An aspartate on one of the target's helices offers a negative charge to a binder, a few turns along from a hydrophobic patch of proline, leucine and tryptophan. The target is a response regulator transcription factor, or possibly one domain of it, from unclassified Cyanobacteriota, and the binder is a nanobody. Every structure here is a model, and every verdict on whether a mutation helps, harms or leaves binding alone comes from computation, not measurement.

Target sequence: MTKLLIVEDEPLWQTALSSLIDTRPDLQVVGVVDNAAEAMGLVESQGPDIMLLDWKIKGPVDGLELANTLTEGVHAQYAPWQVIMITGSPREQLGDIPYGFVPKPAIAQRLLQAIDEALLQGGAPQS

Starting nanobody: QVQLQESGGGLVQAGGSLRLSCVASGRTFSNLGMVWFRQAPGKERKFVAAISTRNTYYAESVKGRFTISRDNAKNTVHLQMNSLKPEDTAVYYCHSKYVLSVESYWGKGTQVTVSS

Predicted starting complex, target first:
């Protein structure tokens, strides 16, 4: 069972992402939050395998800052295997990022494929 | 508990229109996200359209032809399908998601058949 955390502040996208994941019995949403602080708490408590992360979220820390924070320092021990950025902003505005990417207009077409690609790259954590 | 009932499917000629309805029972769902999916025989379930309170999102294949709307007083979501094509033939399911509680509900589906 692959555990996903959704970090998104717009109800439409929370709904679209969650509903697409629900078509897959191998995927489980372990939380839906709209800010970085709550996301960090769930990373520590639920241990998600993949984070679906909007660039623009509530609070002073945006999604790209959250993703970068998760991959460095003491937080790296709790990091999800993969981060997939979900954004309405043009891809080039994110710069050179090491994360997966799905533009919001393409969620219906590309989300499940992006998740599958992330699983092929990351694999499950060693027990 | 939420139960979902789809209706409005049927047989229609290409270029025609149908209006699907999804009625929820069990509790008020004015803040609940609602999604239409469709499944052709032998194929996987495909996203069609989603609606939150007022915002909508459509799969590319249906943009400009389909309109999702909601009537919160009647706990009903509608899918107006215009300019129907044979490739729209499928069982259409409504899906309701209480995202904060991760509750998930599916309807039983309604058949739409578009003949050429």
């Amino acid at each position: 069972m692959t555990k996903l955390l959704i970090v998104e502040d717009e109800p439409l996208w929370q709904t679209a992402l969650s509903s697409l994941i629900d078509t897959r019995p191998d995927l489980q949403v372990v939380g839906v939050v709209d800010n970085a602080a709550e996301a960090m708490g769930l990373v520590e408590s639920q241990g998600p395998d993949i984070m679906l992360l909007d660039w623009k979220i509530k609070g002073p820390v945006d999604g790209l800052e959250l993703a970068n924070t998760l991959t460095e320092g003491v937080h790296a021990q709790y990091a999800p295997w993969q981060v997939i950025m979900i954004t309405g902003s043009p891809r080039e505005q994110l710069g050179d990022i090491p994360y997966g990417f799905v533009p919001k207009p393409a969620i219906a077409q590309r989300l499940l494929q992006a998740i599958d690609e992330a699983l092929l790259q990351g694999g499950a954590p060693q027990s | 508990q939420v139960q979902l009932q789809e209706s409005g499917g049927g047989l229609v000629q290409a270029g025609g229109s149908l209006r699907l309805s999804c009625v929820a029972s069990g509790r008020t769902f004015s803040n609940l996200g609602m999604v239409w999916f469709r499944q052709a025989p032998g194929k996987e379930r495909k996203f069609v359209a989603a609606i939150s309170t007022r915002n909508t999102y459509y799969a590319e294949s249906v943009k400009g032809r389909f309109t999702i709307s909601r009537d919160n007083a009647k706990n009903t979501v509608h899918l107006q399908m215009n300019s129907l094509k044979p490739e729209d033939t499928a069982v259409y399911y409504c899906h309701s998601k209480y995202v904060l509680s991760v509750e998930s509900y599916w309807g039983k589906g309604t058949q739409v058949t578009v003949s050429s």

Residues are numbered sequentially along each chain, not by an antibody scheme. Each round mutates the working design, the best so far, which at first is the starting nanobody.

## Round 1: Ser52→Arg and Tyr57→Phe

In the binder's CDR2, Ser52 rests against the target's Pro11 and Leu12. Tyr57 lies among target residues Leu12, Trp13, Ala16, Pro105, Ile107 and Ala108, and hydrogen-bonds to the backbone of the last three. What happens when the serine grows and the tyrosine loses its hydroxyl?

The predicted loss is large, and the nanobody can no longer be placed reliably. Phenylalanine cannot make the hydroxyl's bonds and arginine may crowd the site, but their effects cannot be separated here.

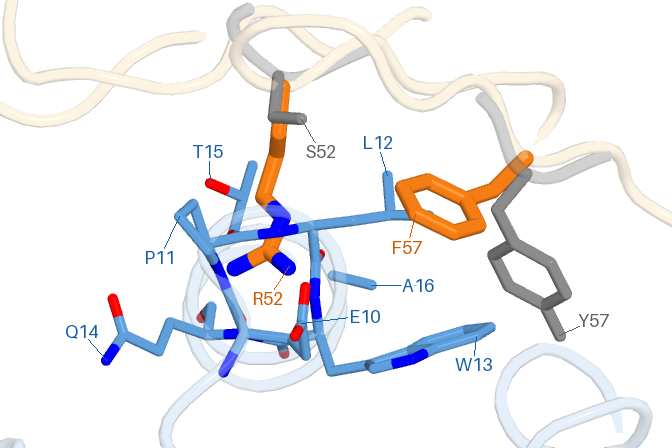
Tyr57→Phe and Ser52→Arg, laid onto the earlier pose near target residues Glu10 to Ala16, with old side chains gray, new ones orange and target residues blue. In every panel, a dashed line is a polar contact in that particular model; some don't hold up in repeat predictions, and the text doesn't count them.

## Round 2: Ser104→Asn

The binder's Ser104, in CDR3, hydrogen-bonds to the target's Asp22. Can asparagine, another donor, do that job?

Computed binding goes down sharply, and no trustworthy pose emerges. The bond may depend on serine's short reach, with too little room for an amide.

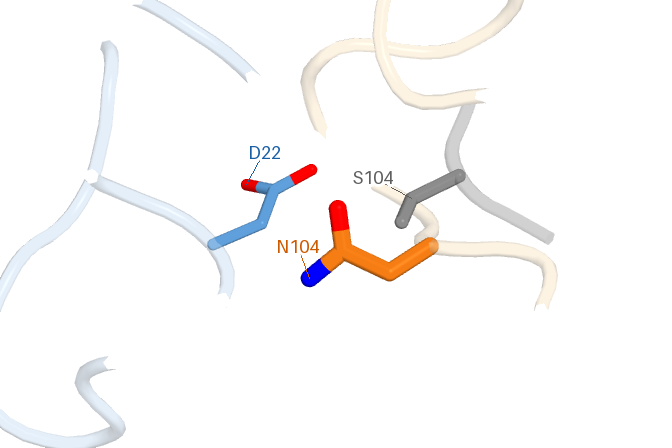
Ser104→Asn, laid onto the earlier pose beside the target's Asp22.

## Round 3: Tyr57→Asn

The binder's Tyr57 sets its ring against the target's Leu12 and Trp13 while bonding to the backbone around Ile107. How does a small polar residue fare in its place?

It is predicted to destabilize the complex severely, leaving the binding geometry uncertain. Asparagine is probably too short to fill the hydrophobic space or reach that backbone.

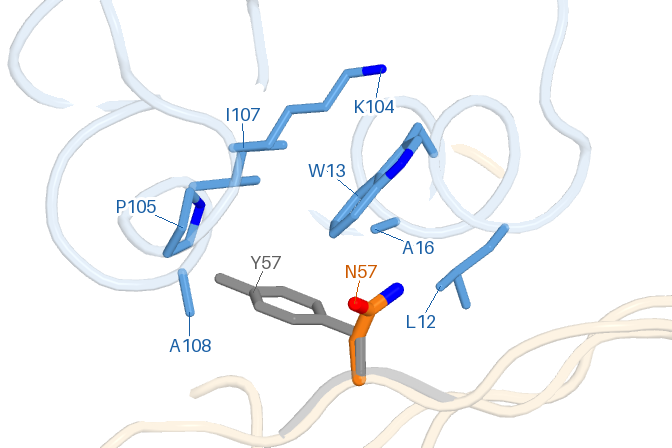
Tyr57→Asn, laid onto the earlier pose among target residues including Leu12, Trp13, Pro105 and Ile107.

## Round 4: Val102→Thr

Val102, in the binder's CDR3, only grazes the target's Val29. Does trading a methyl for a hydroxyl matter there?

It brings a predicted gain, and Thr102 joins the working design. Threonine settles against Val29, while the binder's Leu100 picks up the target's Gln14 and Val33, and its Trp106 meets Asp22. The binder's Val99 lets go of Val32. Since the shape hardly changes, the benefit may come from a repositioned loop.

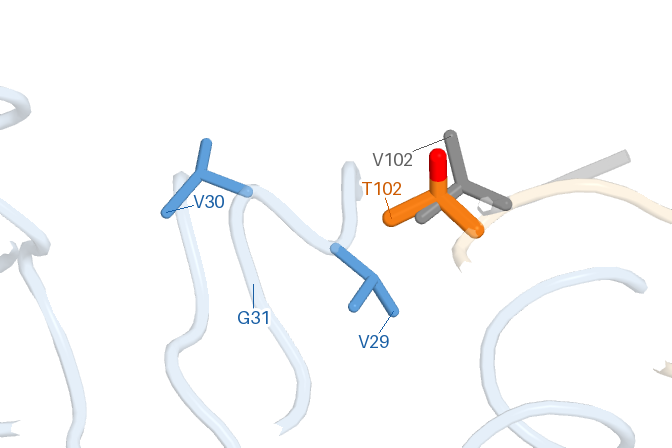
Val102→Thr beside the target's Val29, Val30 and Gly31.

## Round 5: Asn55→Glu

The binder's Asn55, in CDR2, leans on the target's Leu12. What does a longer, negatively charged side chain do here?

Computed binding goes up substantially, so Glu55 is carried forward. It touches the same leucine and finds no new partner, and the contacts therefore leave the gain unexplained.

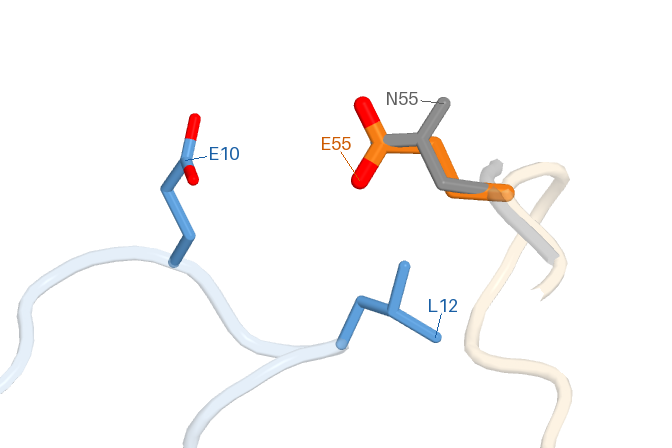
Asn55→Glu near the target's Glu10 and Leu12.

## Round 6: Tyr57→Leu and His95→Phe

The binder's Tyr57 bridges the target's Leu12 helix and Pro105 loop. Its His95, in CDR3, touches Ser19 and hydrogen-bonds to Asp22. Can purely hydrophobic residues stand in for both?

The result is a predicted loss. Leu57 retains Leu12, Trp13 and Ile107 but forms no backbone bonds. Phe95 lies against Ser18, Ser19 and Asp22 without hydrogen bonding. The binder's Lys97 also loses its salt bridge to Asp22, although Trp106 gains a hydrogen bond there. The forfeited polar contacts probably outweigh the new ones, with either mutation possibly responsible.

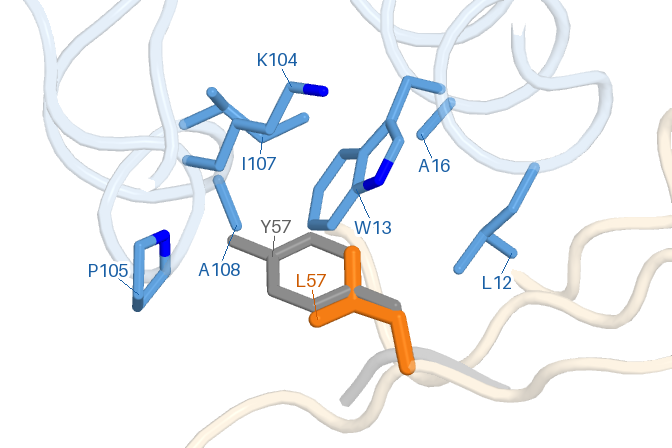
Tyr57→Leu among target residues including Leu12, Trp13, Pro105 and Ile107.

## Round 7: Ser104→Asn

The binder's Ser104 still hydrogen-bonds to the target's Asp22. Does asparagine behave differently now that Thr102 and Glu55 are present?

Again the predicted loss is large, with no dependable pose. The repeat suggests that the difficulty is local to this position.

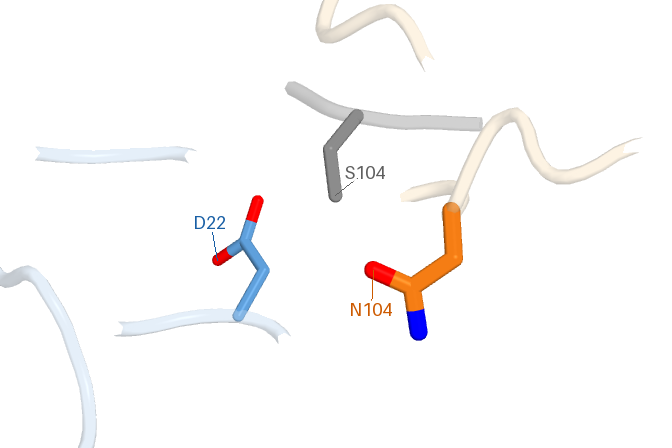
Ser104→Asn, laid onto the working design's pose next to the target's Asp22.

## Round 8: Gly33→Ser and Ser104→His

Gly33, in the binder's CDR1, just brushes the target's Thr15, while Ser104 bonds to Asp22. What follows from placing larger polar residues at both?

Computed binding goes down steeply. Ser33 gains a hydrogen bond to Thr15, but His104 touches Asp22 without one, and the binder's Leu100 loses a backbone bond to the target's Gln14. Trouble at 104 would fit the asparagine results, though Ser33 may contribute.

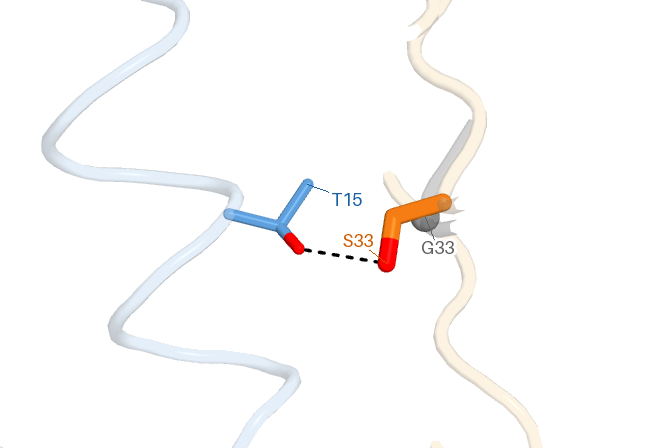
Gly33→Ser beside the target's Thr15.

## Round 9: Lys97→Ser

Lys97, in the binder's CDR3, runs past the target's Ser18 to form a salt bridge with Asp22. Will a short, neutral residue serve?

The mutation is predicted to destabilize the complex greatly. Ser97 makes only glancing contact with the target's Thr15. Lacking both reach and charge, it gives up the salt bridge, the likely cause of the loss.

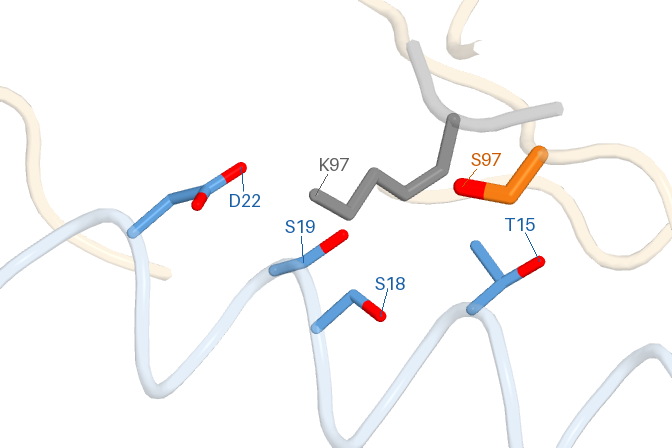
Lys97→Ser with the target's Thr15, Ser18, Ser19 and Asp22.

## Round 10: Thr53→Asp and Leu100→Tyr

The binder's Thr53, in CDR2, has no lasting contact with the target. Leu100, in CDR3, lies against target residues Gln14, Val32, Val33 and Asp34, with its backbone bonded to Gln14. How does the pair fare as aspartate and tyrosine?

There is a predicted gain, and both enter the working design. Tyr100 leaves Val32 but keeps the other contacts and adds a hydrogen bond to Asp34, while the binder's Val99 meets Pro11. Asp53 stays clear of the target. The new bond is a plausible reason, but neither mutation is tested alone.

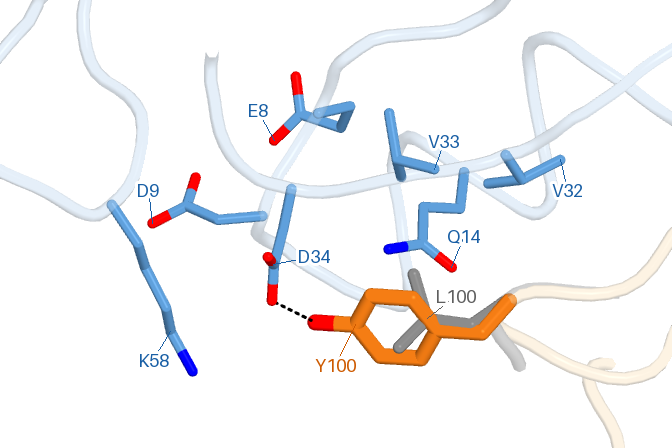
Leu100→Tyr among target residues including Gln14, Val32, Val33 and Asp34.

## Round 11: Tyr57→Trp

The binder's Tyr57 combines ring contacts around the target's Trp13 with backbone bonds to Pro105, Ile107 and Ala108. What does a larger aromatic ring make of this site?

Computed binding goes down. Trp57 keeps most of the hydrophobic contacts but loses Pro105 and the backbone bonds. The binder's framework residue Phe47 also parts from the target's Ala16 and Leu20, although His95 gains a bond to Ser19. Bulk apparently cannot replace a well-placed hydroxyl.

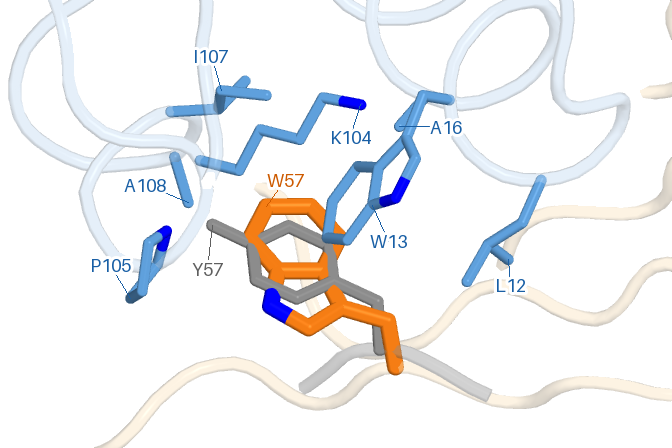
Tyr57→Trp among target residues including Trp13, Ala16, Pro105 and Ala108.

## Round 12: Tyr57→Trp and Val99→Ile

The binder's Tyr57 is bonded to the target's Pro105 loop, and Val99, in CDR3, touches Pro11. Does isoleucine at 99 change how tryptophan fares?

This too gives a predicted loss. Ile99 simply keeps the Pro11 contact, while the backbone bonds at 57 and Phe47's contacts with Ala16 and Leu20 disappear as before. The binder's Glu55 also comes near the like-charged Glu10 of the target. Tryptophan alone is probably enough to explain the result.

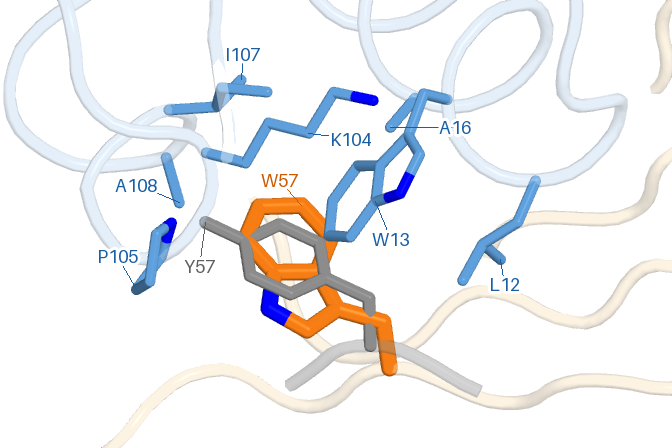
Tyr57→Trp with nearby target residues including Leu12, Trp13, Ile107 and Ala108.

## Round 13: Ser52→Arg and Val99→Phe

The binder's Ser52 and Val99 both touch the target's Pro11, and Ser52 also meets Leu12. How does the interface respond when both grow?

The pair is predicted to destabilize the complex. Arg52 keeps serine's contacts and adds a hydrogen bond to Thr15, while Phe99 shifts from Pro11 to Gln14. The binder's Tyr100 loses its backbone bond to Gln14, and Thr102 loses contact with the target's Val30. The added bulk may displace CDR3, though which mutation does so is unclear.

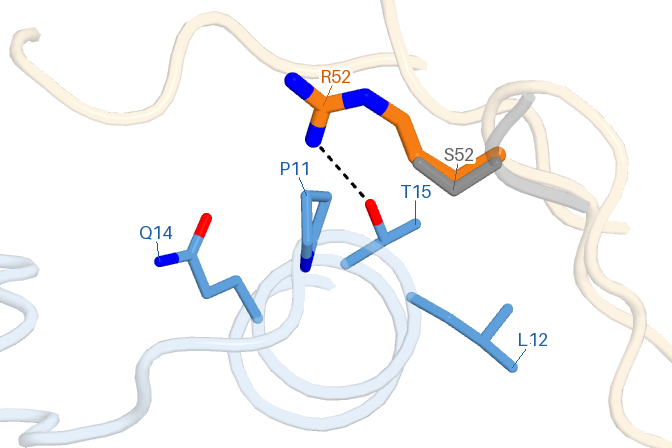
Ser52→Arg with the target's Pro11, Leu12, Gln14 and Thr15.

## Round 14: Thr56→Tyr

Thr56, in the binder's CDR2, skims the target's Leu12. What difference does an aromatic ring make?

Computed binding is essentially unchanged, and Thr56 stays. Tyrosine touches Leu12 just as lightly, suggesting that this side chain lies outside the main interface.

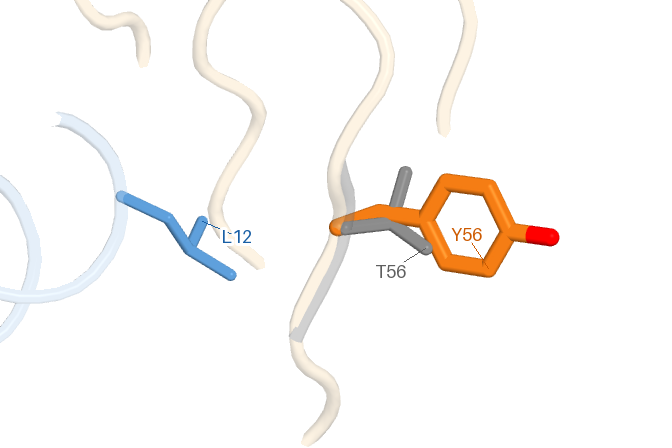
Thr56→Tyr near the target's Leu12.

## Round 15: Glu55→Val

The binder's Glu55 rests on the target's Leu12. What happens when a hydrophobic residue replaces the acid?

Computed binding holds about level, and the working design keeps Glu55. Valine also contacts Leu12, though the binder's Tyr100 slips off the target's Val33. The earlier gain over asparagine therefore seems not to require a negative charge.

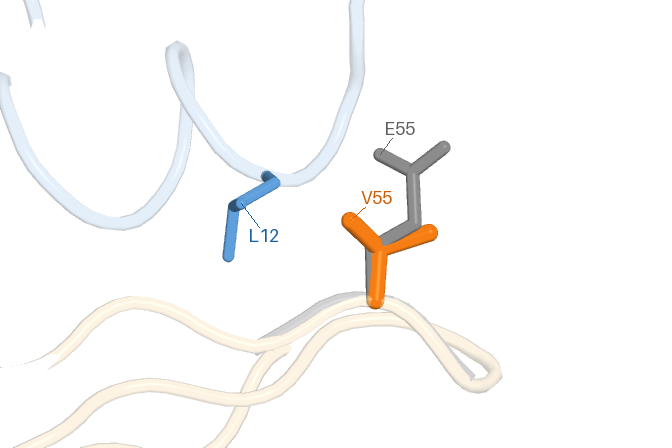
Glu55→Val beside the target's Leu12.

## Round 16: Ser52→Ile and Ser104→Tyr

The binder's Ser52 sits against the target's Pro11 and Leu12, and Ser104 bonds to Asp22. Can these positions take bulkier, more hydrophobic residues?

A large predicted loss follows, and the model finds no convincing arrangement of the complex. Crowding at 104 would match the other substitutions there, but Ile52 may share the responsibility.

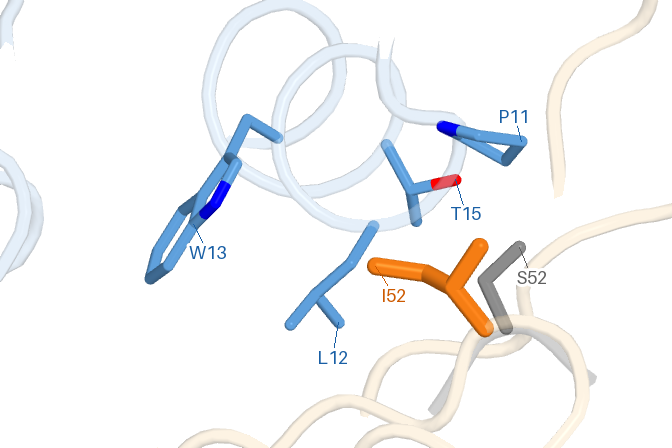
Ser52→Ile, laid onto the earlier pose near the target's Pro11, Leu12, Trp13 and Thr15.

## What this target wants

The best design overall is the one from round 10, carrying Thr53→Asp, Asn55→Glu, Leu100→Tyr and Val102→Thr. It shows a large predicted gain over the start, and its interface is modelled with confidence.

Final nanobody: QVQLQESGGGLVQAGGSLRLSCVASGRTFSNLGMVWFRQAPGKERKFVAAISDRETYYAESVKGRFTISRDNAKNTVHLQMNSLKPEDTAVYYCHSKYVYSTESYWGKGTQVTVSS

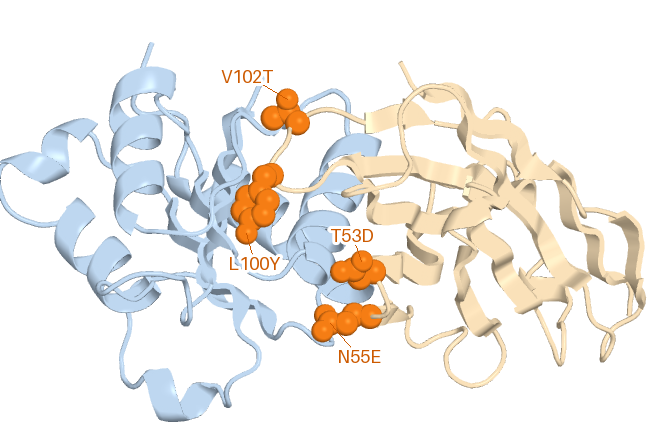
The whole final complex, with the target pale blue, the binder pale orange and the side chains that differ from the start as orange spheres.

The predictions favor a polar cluster around the target's Asp22: a long, positive lysine at binder position 97, a small serine donor at 104 and, less certainly, histidine at 95. They also favor tyrosine at 57, whose ring meets the target's Leu12 and Trp13 while its hydroxyl is the likely link to the backbone of Pro105, Ile107 and Ala108. Between these anchors, the binder's Val35, Phe37, Phe47 and Trp106 cover the target helix from Ala16 to Thr23, though none is tested by mutation.

At the edges, the predictions favor threonine at 102, glutamate or valine over asparagine at 55, and Tyr100, reaching the target's Asp34, in combination with Asp53. Position 56 accepts threonine or tyrosine. The changes they discourage are replacing Tyr57, swapping Lys97 for a short neutral residue and enlarging Ser104. Extra bulk at 52 or 99 also appears only in variants with a predicted loss, although always alongside another mutation.